The target is a helix-turn-helix transcriptional regulator from Bacillus.

Target sequence: MEIDLSNLSLGEKLRLKRRLGNLSQVQLCLELGLSHTDVPVISQIENGHIEKLPKKFVEPINKYLDIKE

Starting antibody Fv, numbered sequentially along each chain: VH: QVQLQESGPGLVKPSETLSLTCTVSGGSVDIGGLAWGWIRQPPGKGLEWIGSIILLDIAYYNPSLKSRVTISVDTSKNQFSLKMNSMTAADTAVYYCARQTIEILSPGFRISITNFDYWGQGTLVTVSS VL: QSALTQPPSVSGAPGQRVAISCTGSSAQIGKGNYAHWYQQLPRTAPKLLIYGNDKRPSGVPDRFSGSQSGTSASLVITGLQPEDEADYFCQSSDSSLNMLVFGTGTKVTVL

Modelled complex:
Amino acid sequence: MEIDLSNLSLGEKLRLKRRLGNLSQVQLCLELGLSHTDVPVISQIENGHIEKLPKKFVEPINKYLDIKE
Amino acid sequence: QVQLQESGPGLVKPSETLSLTCTVSGGSVDIGGLAWGWIRQPPGKGLEWIGSIILLDIAYYNPSLKSRVTISVDTSKNQFSLKMNSMTAADTAVYYCARQTIEILSPGFRISITNFDYWGQGTLVTVSS
Amino acid sequence: QSALTQPPSVSGAPGQRVAISCTGSSAQIGKGNYAHWYQQLPRTAPKLLIYGNDKRPSGVPDRFSGSQSGTSASLVITGLQPEDEADYFCQSSDSSLNMLVFGTGTKVTVL
Repeated sequence: MEIDLSNLSLGEKLRLKRRLGNLSQVQLCLELGLSHTDVPVISQIENGHIEKLPKKFVEPINKYLDIKE
Repeated sequence: QVQLQESGPGLVKPSETLSLTCTVSGGSVDIGGLAWGWIRQPPGKGLEWIGSIILLDIAYYNPSLKSRVTISVDTSKNQFSLKMNSMTAADTAVYYCARQTIEILSPGFRISITNFDYWGQGTLVTVSS
Repeated sequence: QSALTQPPSVSGAPGQRVAISCTGSSAQIGKGNYAHWYQQLPRTAPKLLIYGNDKRPSGVPDRFSGSQSGTSASLVITGLQPEDEADYFCQSSDSSLNMLVFGTGTKVTVL
């Protein structure tokens, strides 16, 4: 059964894909080519506490979520 | 090895609410990539999907049952539950809990809930006046 | 009412081959809607037998095989054994109704 989740926020999509892949936030940082010291920022992104994505995170996150733009 | 066990009343009066619980052992209900489902089988008849829940709180239901069904998860007890309102004689069946897998589909951020790889033993629920 | 269609029964002698069909609409089988199969021994829960049209879980004998073509799926049992006497259900999804659907079930009798 296919379910379309394209209407989720960026943070919700990031958390959902991470959780479905059974990754910790540390493991996600490593998969994105980021540092373990970036975990607090990843947590803020996932929880919707960031209005604008910091430049360092834009391309890695868009690539991970398969977002074209 | 994961095991699932249904528990709840075997007899429900018409118009009352059925409450069933599935206890998961040998694994966690709080694992990503898994879904948790309820299926029923009237005596001598086929299988009917009731609903499934993912990520602890996102539930999908058979459209014919949606108005009277709720599925929920209790991570502290490692359980998931079925609540079905307004029971009738037509709801008499064996009720199964089962585990499912989730696949992420590309592109467009879609997911797929698939087959039932582990089943509980089933519990008979009779609706009788 | 949106059940996949299966024959009510099939039979075979020990050692023979039996096949069970599972037929649906184009919204139910094919185009990314994969067929799965379950064995239900008398008075027991269903057990996953075949998934993703043709894959066997660990512990399922290779005499069980599945296939899909068009809007139909098939389960084949070769070398039929007395312990294969059971009910068999196919399962897929219905992409038009956004639900999971089971087949009507087939009783396999070993003569």

All structures and binding effects described here are computed, not measured.

The first step is heavy G32->H + F109->L + I113->L. Heavy G32 grazes target R19, L20 and N22; heavy F109 lies against target L5, K13, L16 and K17; and heavy I113 against target I3. The combination is predicted to be neutral, so the parent sequence stays. The histidine hydrogen-bonds to target N22, and both leucines preserve hydrophobic contact, though heavy L109 loses target L16 and the backbone bond to L5.

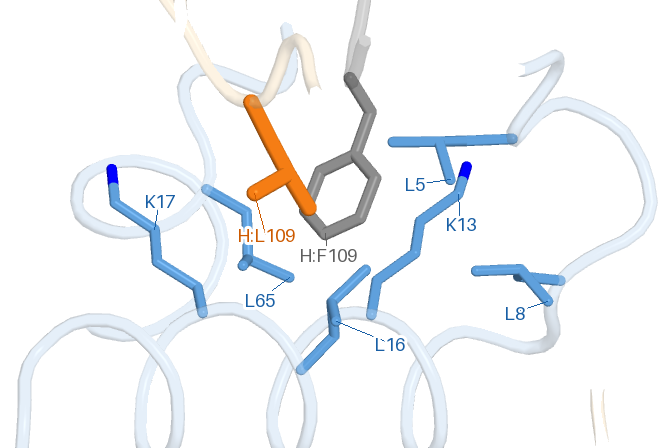
Heavy F109->L near target L5, K13, L16 and K17, with the old side chain gray, the new one orange and the target blue. Dashes in these pictures mark polar contacts in a single prediction; the text counts only contacts that most of the models share.

Next comes heavy Y60->F + F109->M. The tyrosine rests on target M1 and I3, the phenylalanine on the patch around target L5. This pair is also neutral in the prediction and is left behind. Heavy F60 keeps the tyrosine's partners, and heavy M109 covers target L5, L16 and K17. Neither the hydroxyl at heavy 60 nor the ring at heavy 109 appears essential.

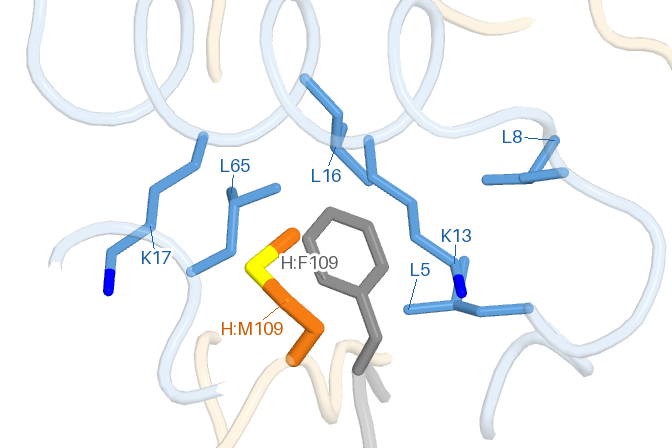
Heavy F109->M among target L5, K13, L16 and K17.

Heavy G32->W + G33->F + I102->V replaces two glycines that skim target R19 and L20, and an isoleucine that leans on L20. The result is predicted to be deleterious. No reliable pose emerges, so crowding of CDR-H1 by the new rings is only a guess.

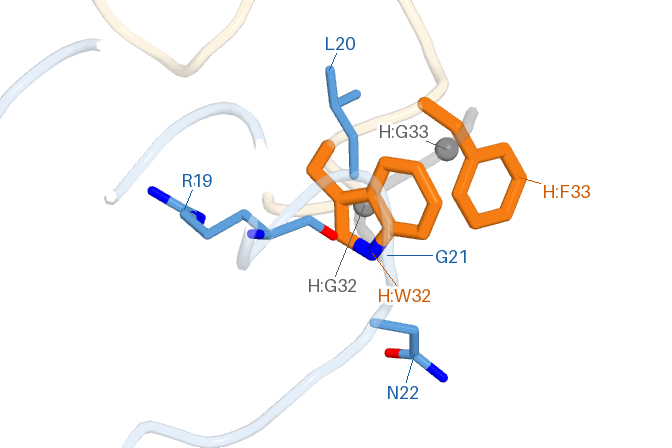
Heavy G32->W + G33->F beside target R19, L20 and N22.

In heavy I113->L + light L100->W, both original residues meet the target's N-terminal strand, the isoleucine at I3 and the leucine at M1. The variant comes out behind in the prediction, again with an uncertain pose. Since heavy L113 was tolerated earlier, suspicion falls on the tryptophan, which may be too bulky.

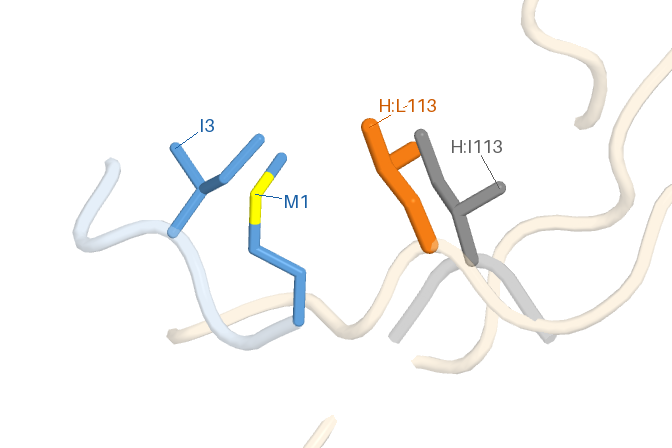
Heavy I113->L with target M1 and I3.

Heavy I104->S + I113->Q makes two hydrophobic positions polar. The first contacts target K17 and L20; the second contacts target I3 and pairs its backbone with M1. The change is predicted to be harmless but is not kept. Both positions largely let go and the pose shifts, bringing heavy D57 into a salt bridge with target R15 and heavy I58 onto target L8. These gains may offset the losses.

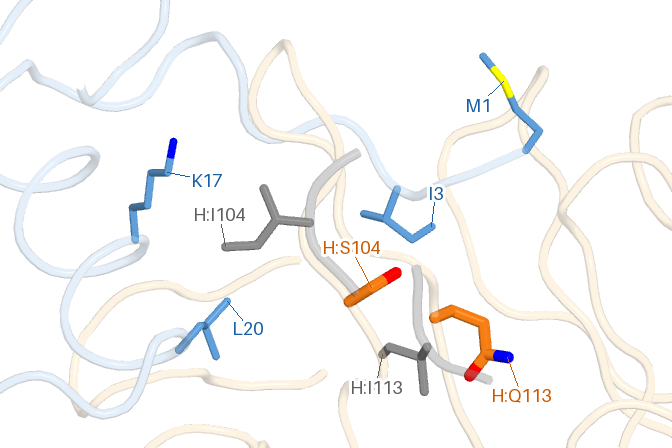
Heavy I113->Q + I104->S with target M1, I3, K17 and L20.

The next step, heavy G33->A + I113->N + light S93->R, alters the glycine near target L20, the isoleucine on target I3 and a serine against target M1. It is predicted to impair binding. The alanine reaches target L20, but neither the asparagine nor the arginine holds a contact. A weaker grip on the target's N-terminus, this time with no evident compensation there, is a plausible cause.

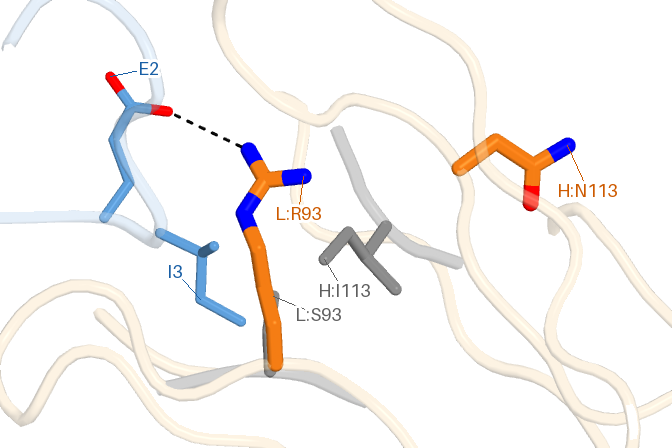
Heavy I113->N + light S93->R near target E2 and I3, with the old binder laid onto the new pose.

Heavy I104->T + S112->K changes the isoleucine on target K17 and L20 and a serine that brushes target M1 and E2. The prediction is neutral, and the parent sequence stands. The threonine only grazes target L20, and the lysine forms no salt bridge with target E2. Close packing at heavy 104 again seems dispensable.

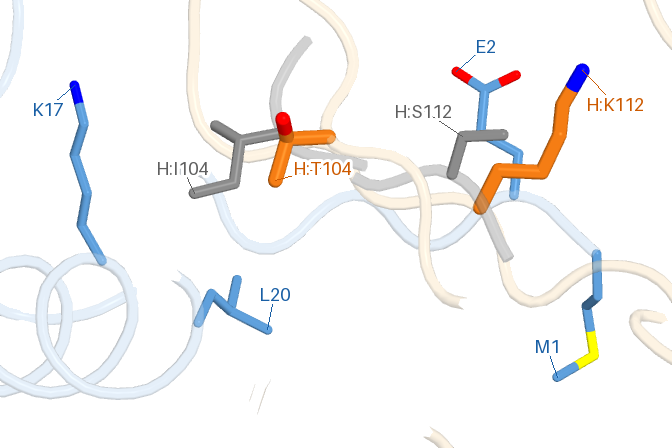
Heavy I104->T + S112->K with target M1, E2, K17 and L20.

Heavy I58->M + light N98->Q involves an isoleucine with no stable contact and an asparagine at the fringe of target M1 and E2. The pair is predicted to be beneficial and becomes the parent sequence. The methionine just reaches target L5 and L16, the glutamine remains peripheral, and heavy F109 adds a backbone hydrogen bond to target S6. CDR-H3 may sit better, but the slight direct contacts explain little.

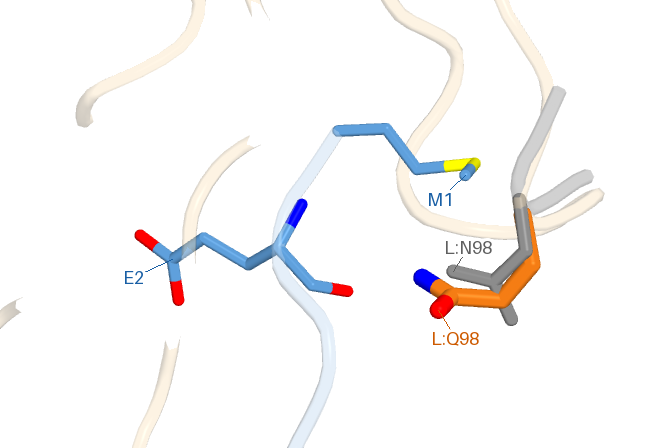
Light N98->Q beside target M1 and E2.

Heavy Y60->V + F109->K removes the rings covering target M1 and I3 and the L5, K13, L16 and K17 patch. This variant is inferior by the score. The valine retains only target M1, while the lysine keeps the backbone bond to target L5 but none of the packing. Leucine and methionine were tolerated at heavy 109, so a positive charge among the target's leucines and lysines is a likely liability, although the smaller valine may contribute.

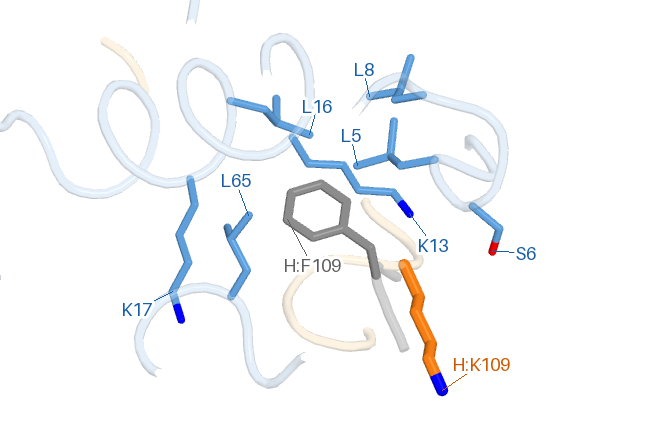
Heavy F109->K near target L5, S6, K13, L16 and K17.

Heavy G33->S + P107->S follows. In the current parent sequence, the glycine's backbone bonds to that of target L20, and the proline is just within reach of target D66. The effect is predicted to be neutral, and neither mutation is retained. Heavy S33 hydrogen-bonds to target N22 instead, and heavy S107 makes no lasting contact, which looks like an even exchange.

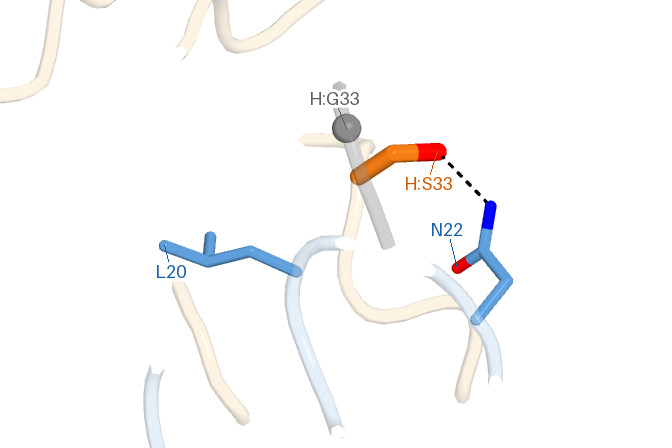
Heavy G33->S with target L20 and N22.

Heavy I31->N + S112->L + light G32->T changes three barely engaged residues: the isoleucine is near target N22, the serine is near target M1 and E2, and the glycine has no steady partner. The set comes out ahead in the prediction and is carried forward. Heavy N31 hydrogen-bonds to target N22, heavy L112 packs against target M1 and E2, and light T32 hydrogen-bonds to target E2. Each could help by turning proximity into contact, but their shares cannot be separated.

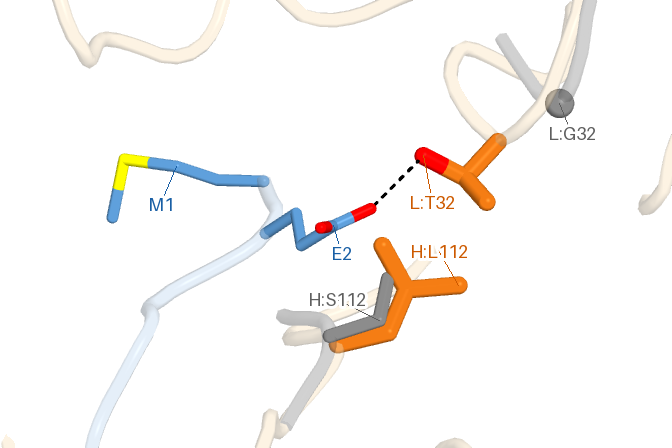
Heavy S112->L + light G32->T around target M1 and E2.

With heavy G33->W + I102->Y, both original residues engage target L20, the glycine through its backbone and the isoleucine through its side chain. The step is predicted to be strongly deleterious. The tyrosine still meets target L20, but the tryptophan loses the backbone bond and makes only glancing contact. As with the earlier phenylalanine, there may be too little room for a ring at heavy 33, though heavy 102 changes in both cases.

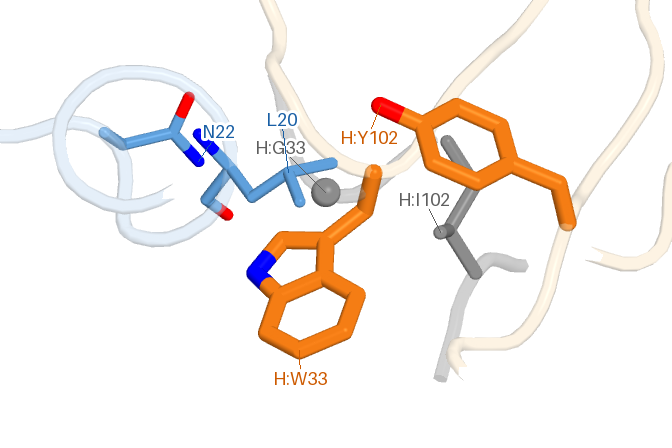
Heavy G33->W + I102->Y beside target L20 and N22.

Heavy L105->I + light T32->V concerns two neighbors of target E2, which the leucine packs against and the threonine hydrogen-bonds to. The swap is predicted to be harmless, leaving the parent sequence unchanged. The isoleucine draws back, while the valine replaces the hydrogen bond with packing. The threonine's hydroxyl therefore seems optional.

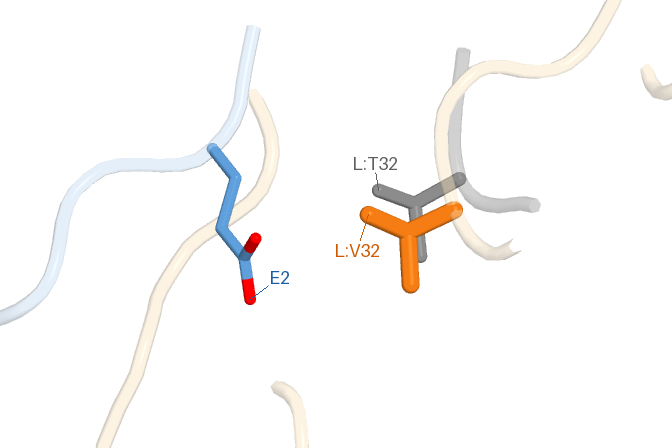
Light T32->V next to target E2.

In heavy L55->V + light L100->F, the heavy-chain leucine spans target L16, R19 and L20, and the light-chain leucine touches target M1. This is predicted to improve binding, and both mutations enter the parent sequence. The valine packs only against target R19, but heavy D30 regains a salt bridge to that arginine, present in the starting design, and adds a backbone hydrogen bond. Heavy L56 also picks up target R15. The shorter side chain may let its neighbors settle against the helix, while the phenylalanine offers target M1 a flat surface with less bulk than tryptophan.

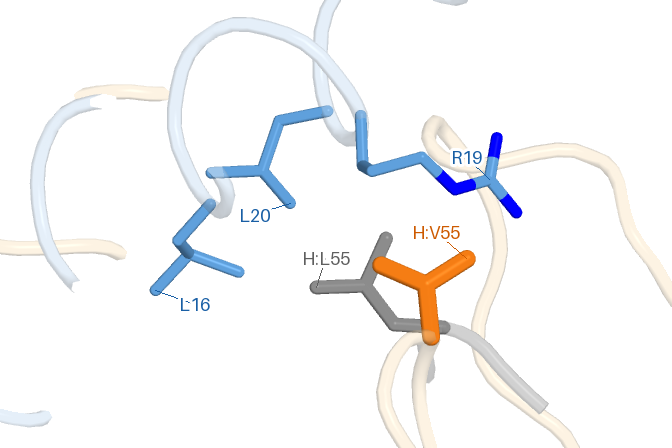
Heavy L55->V against target L16, R19 and L20.

Heavy L56->I + L105->W + P107->R replaces a leucine lying across target R15, L16 and R19, another on target E2, and a proline now without a stable contact. The variant falls far behind in the prediction. The isoleucine scarcely reaches target R19, the tryptophan moves to target K17, and the arginine only skims target E2. Heavy D30 also loses its bonds to target R19, so a disrupted hold on the helix probably contributes.

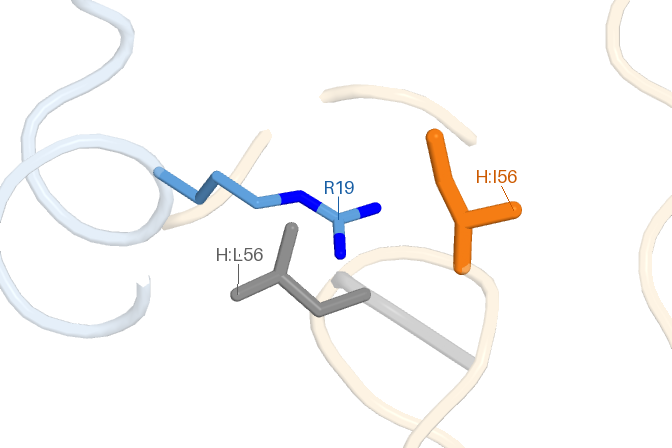
Heavy L56->I near target R19, with the old binder laid onto the new pose.

Heavy D30->W + G32->S changes the aspartate paired with target R19 and a glycine whose backbone now bonds to target N22. It is predicted to be very harmful. Both new residues pack against target R19, and the backbone bond at heavy 30 survives, but the salt bridge is gone and heavy 31 and 32 both release target N22. Packing appears to be a poor substitute for this polar network.

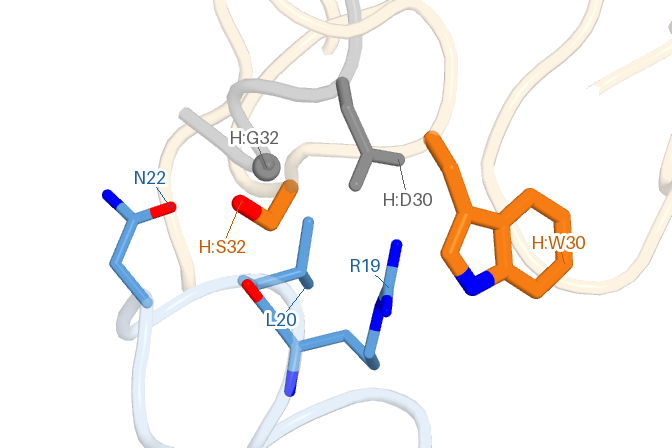
Heavy D30->W + G32->S around target R19, L20 and N22.

Heavy N31->S + L105->Q + I113->L alters contacts with target N22, E2 and I3, respectively. The outcome is predicted to be neutral, and the parent sequence is kept. The serine loses the hydrogen bond and the glutamine disengages, but the leucine preserves both the packing on target I3 and the backbone bond to target M1. Heavy F109 gains target L20 and L65, perhaps balancing the losses.

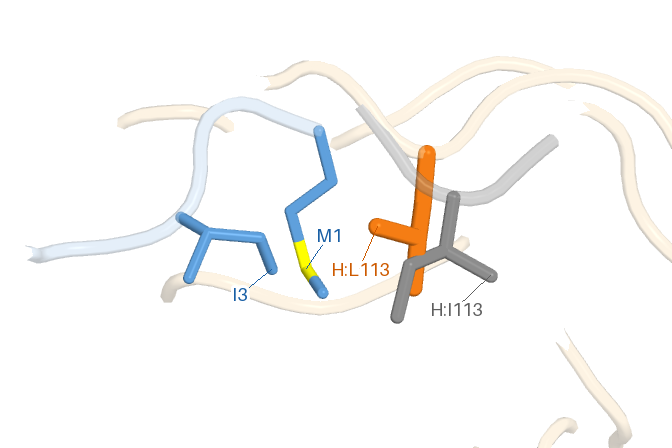
Heavy I113->L beside target M1 and I3.

Heavy G32->A + L56->I + R110->E changes the glycine bonded to target N22, the leucine on target R15, L16 and R19, and an arginine that forms a salt bridge with target E2 and touches D4. The result is markedly inferior by the score. The glutamate puts a negative charge beside target E2, making repulsion a likely factor. The alanine packs against target R19 and L20, but the N22 bonds from heavy 31 and 32 vanish, and the isoleucine loses target R19. Any of the three may contribute.

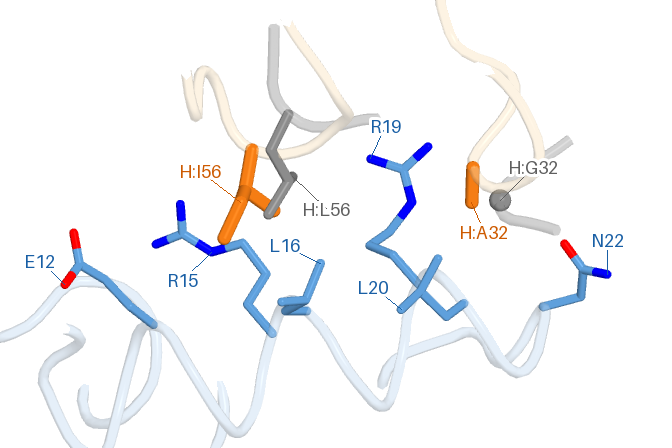
Heavy L56->I + G32->A near target R15, L16, R19, L20 and N22.

The best design carries heavy I31->N + L55->V + I58->M + S112->L and light G32->T + N98->Q + L100->F. It is predicted to bind far better than the starting antibody, with a confidently modelled interface.

Final sequence: VH: QVQLQESGPGLVKPSETLSLTCTVSGGSVDNGGLAWGWIRQPPGKGLEWIGSIIVLDMAYYNPSLKSRVTISVDTSKNQFSLKMNSMTAADTAVYYCARQTIEILSPGFRILITNFDYWGQGTLVTVSS VL: QSALTQPPSVSGAPGQRVAISCTGSSAQIGKTNYAHWYQQLPRTAPKLLIYGNDKRPSGVPDRFSGSQSGTSASLVITGLQPEDEADYFCQSSDSSLQMFVFGTGTKVTVL

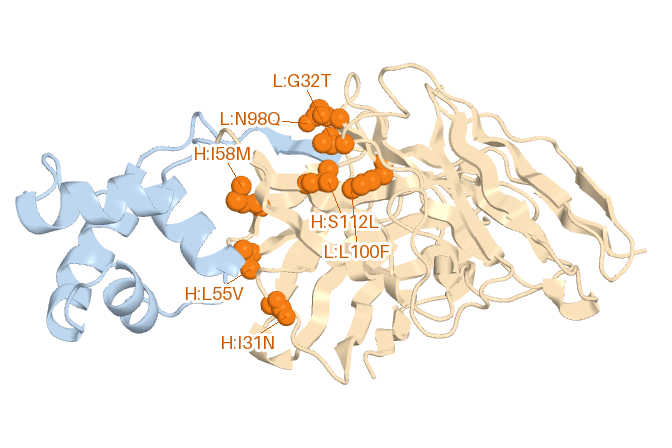
The final complex, with the target pale blue, the binder pale orange and side chains that differ from the start as orange spheres.

The predictions favor a binder that holds both the target's N-terminal strand and its helix around L16 and R19. Along the strand, heavy F109, I111 and I113 pair their backbones with target L5 and S6, I3, and M1, respectively. Heavy 109 suits a sizable hydrophobic side chain, and heavy 113 keeps its contacts as isoleucine or leucine. Target M1 is best surrounded by hydrophobic and aromatic groups, here heavy W49, Y60 and L112 and light F100, while target E2 favors a positive partner at heavy 110.

On the helix side, the favored arrangement is an aspartate at heavy 30 for target R19, valine and leucine at heavy 55 and 56, and a CDR-H1 that can hydrogen-bond to target N22. Heavy 104 and 105 are more forgiving of polar residues.

The changes to avoid, all seen only in combinations, are rings at heavy 33, tryptophan at light 100, lysine at heavy 109, glutamate at heavy 110, isoleucine at heavy 56, and CDR-H1 mutations that trade the polar bonds to target R19 and N22 for packing alone.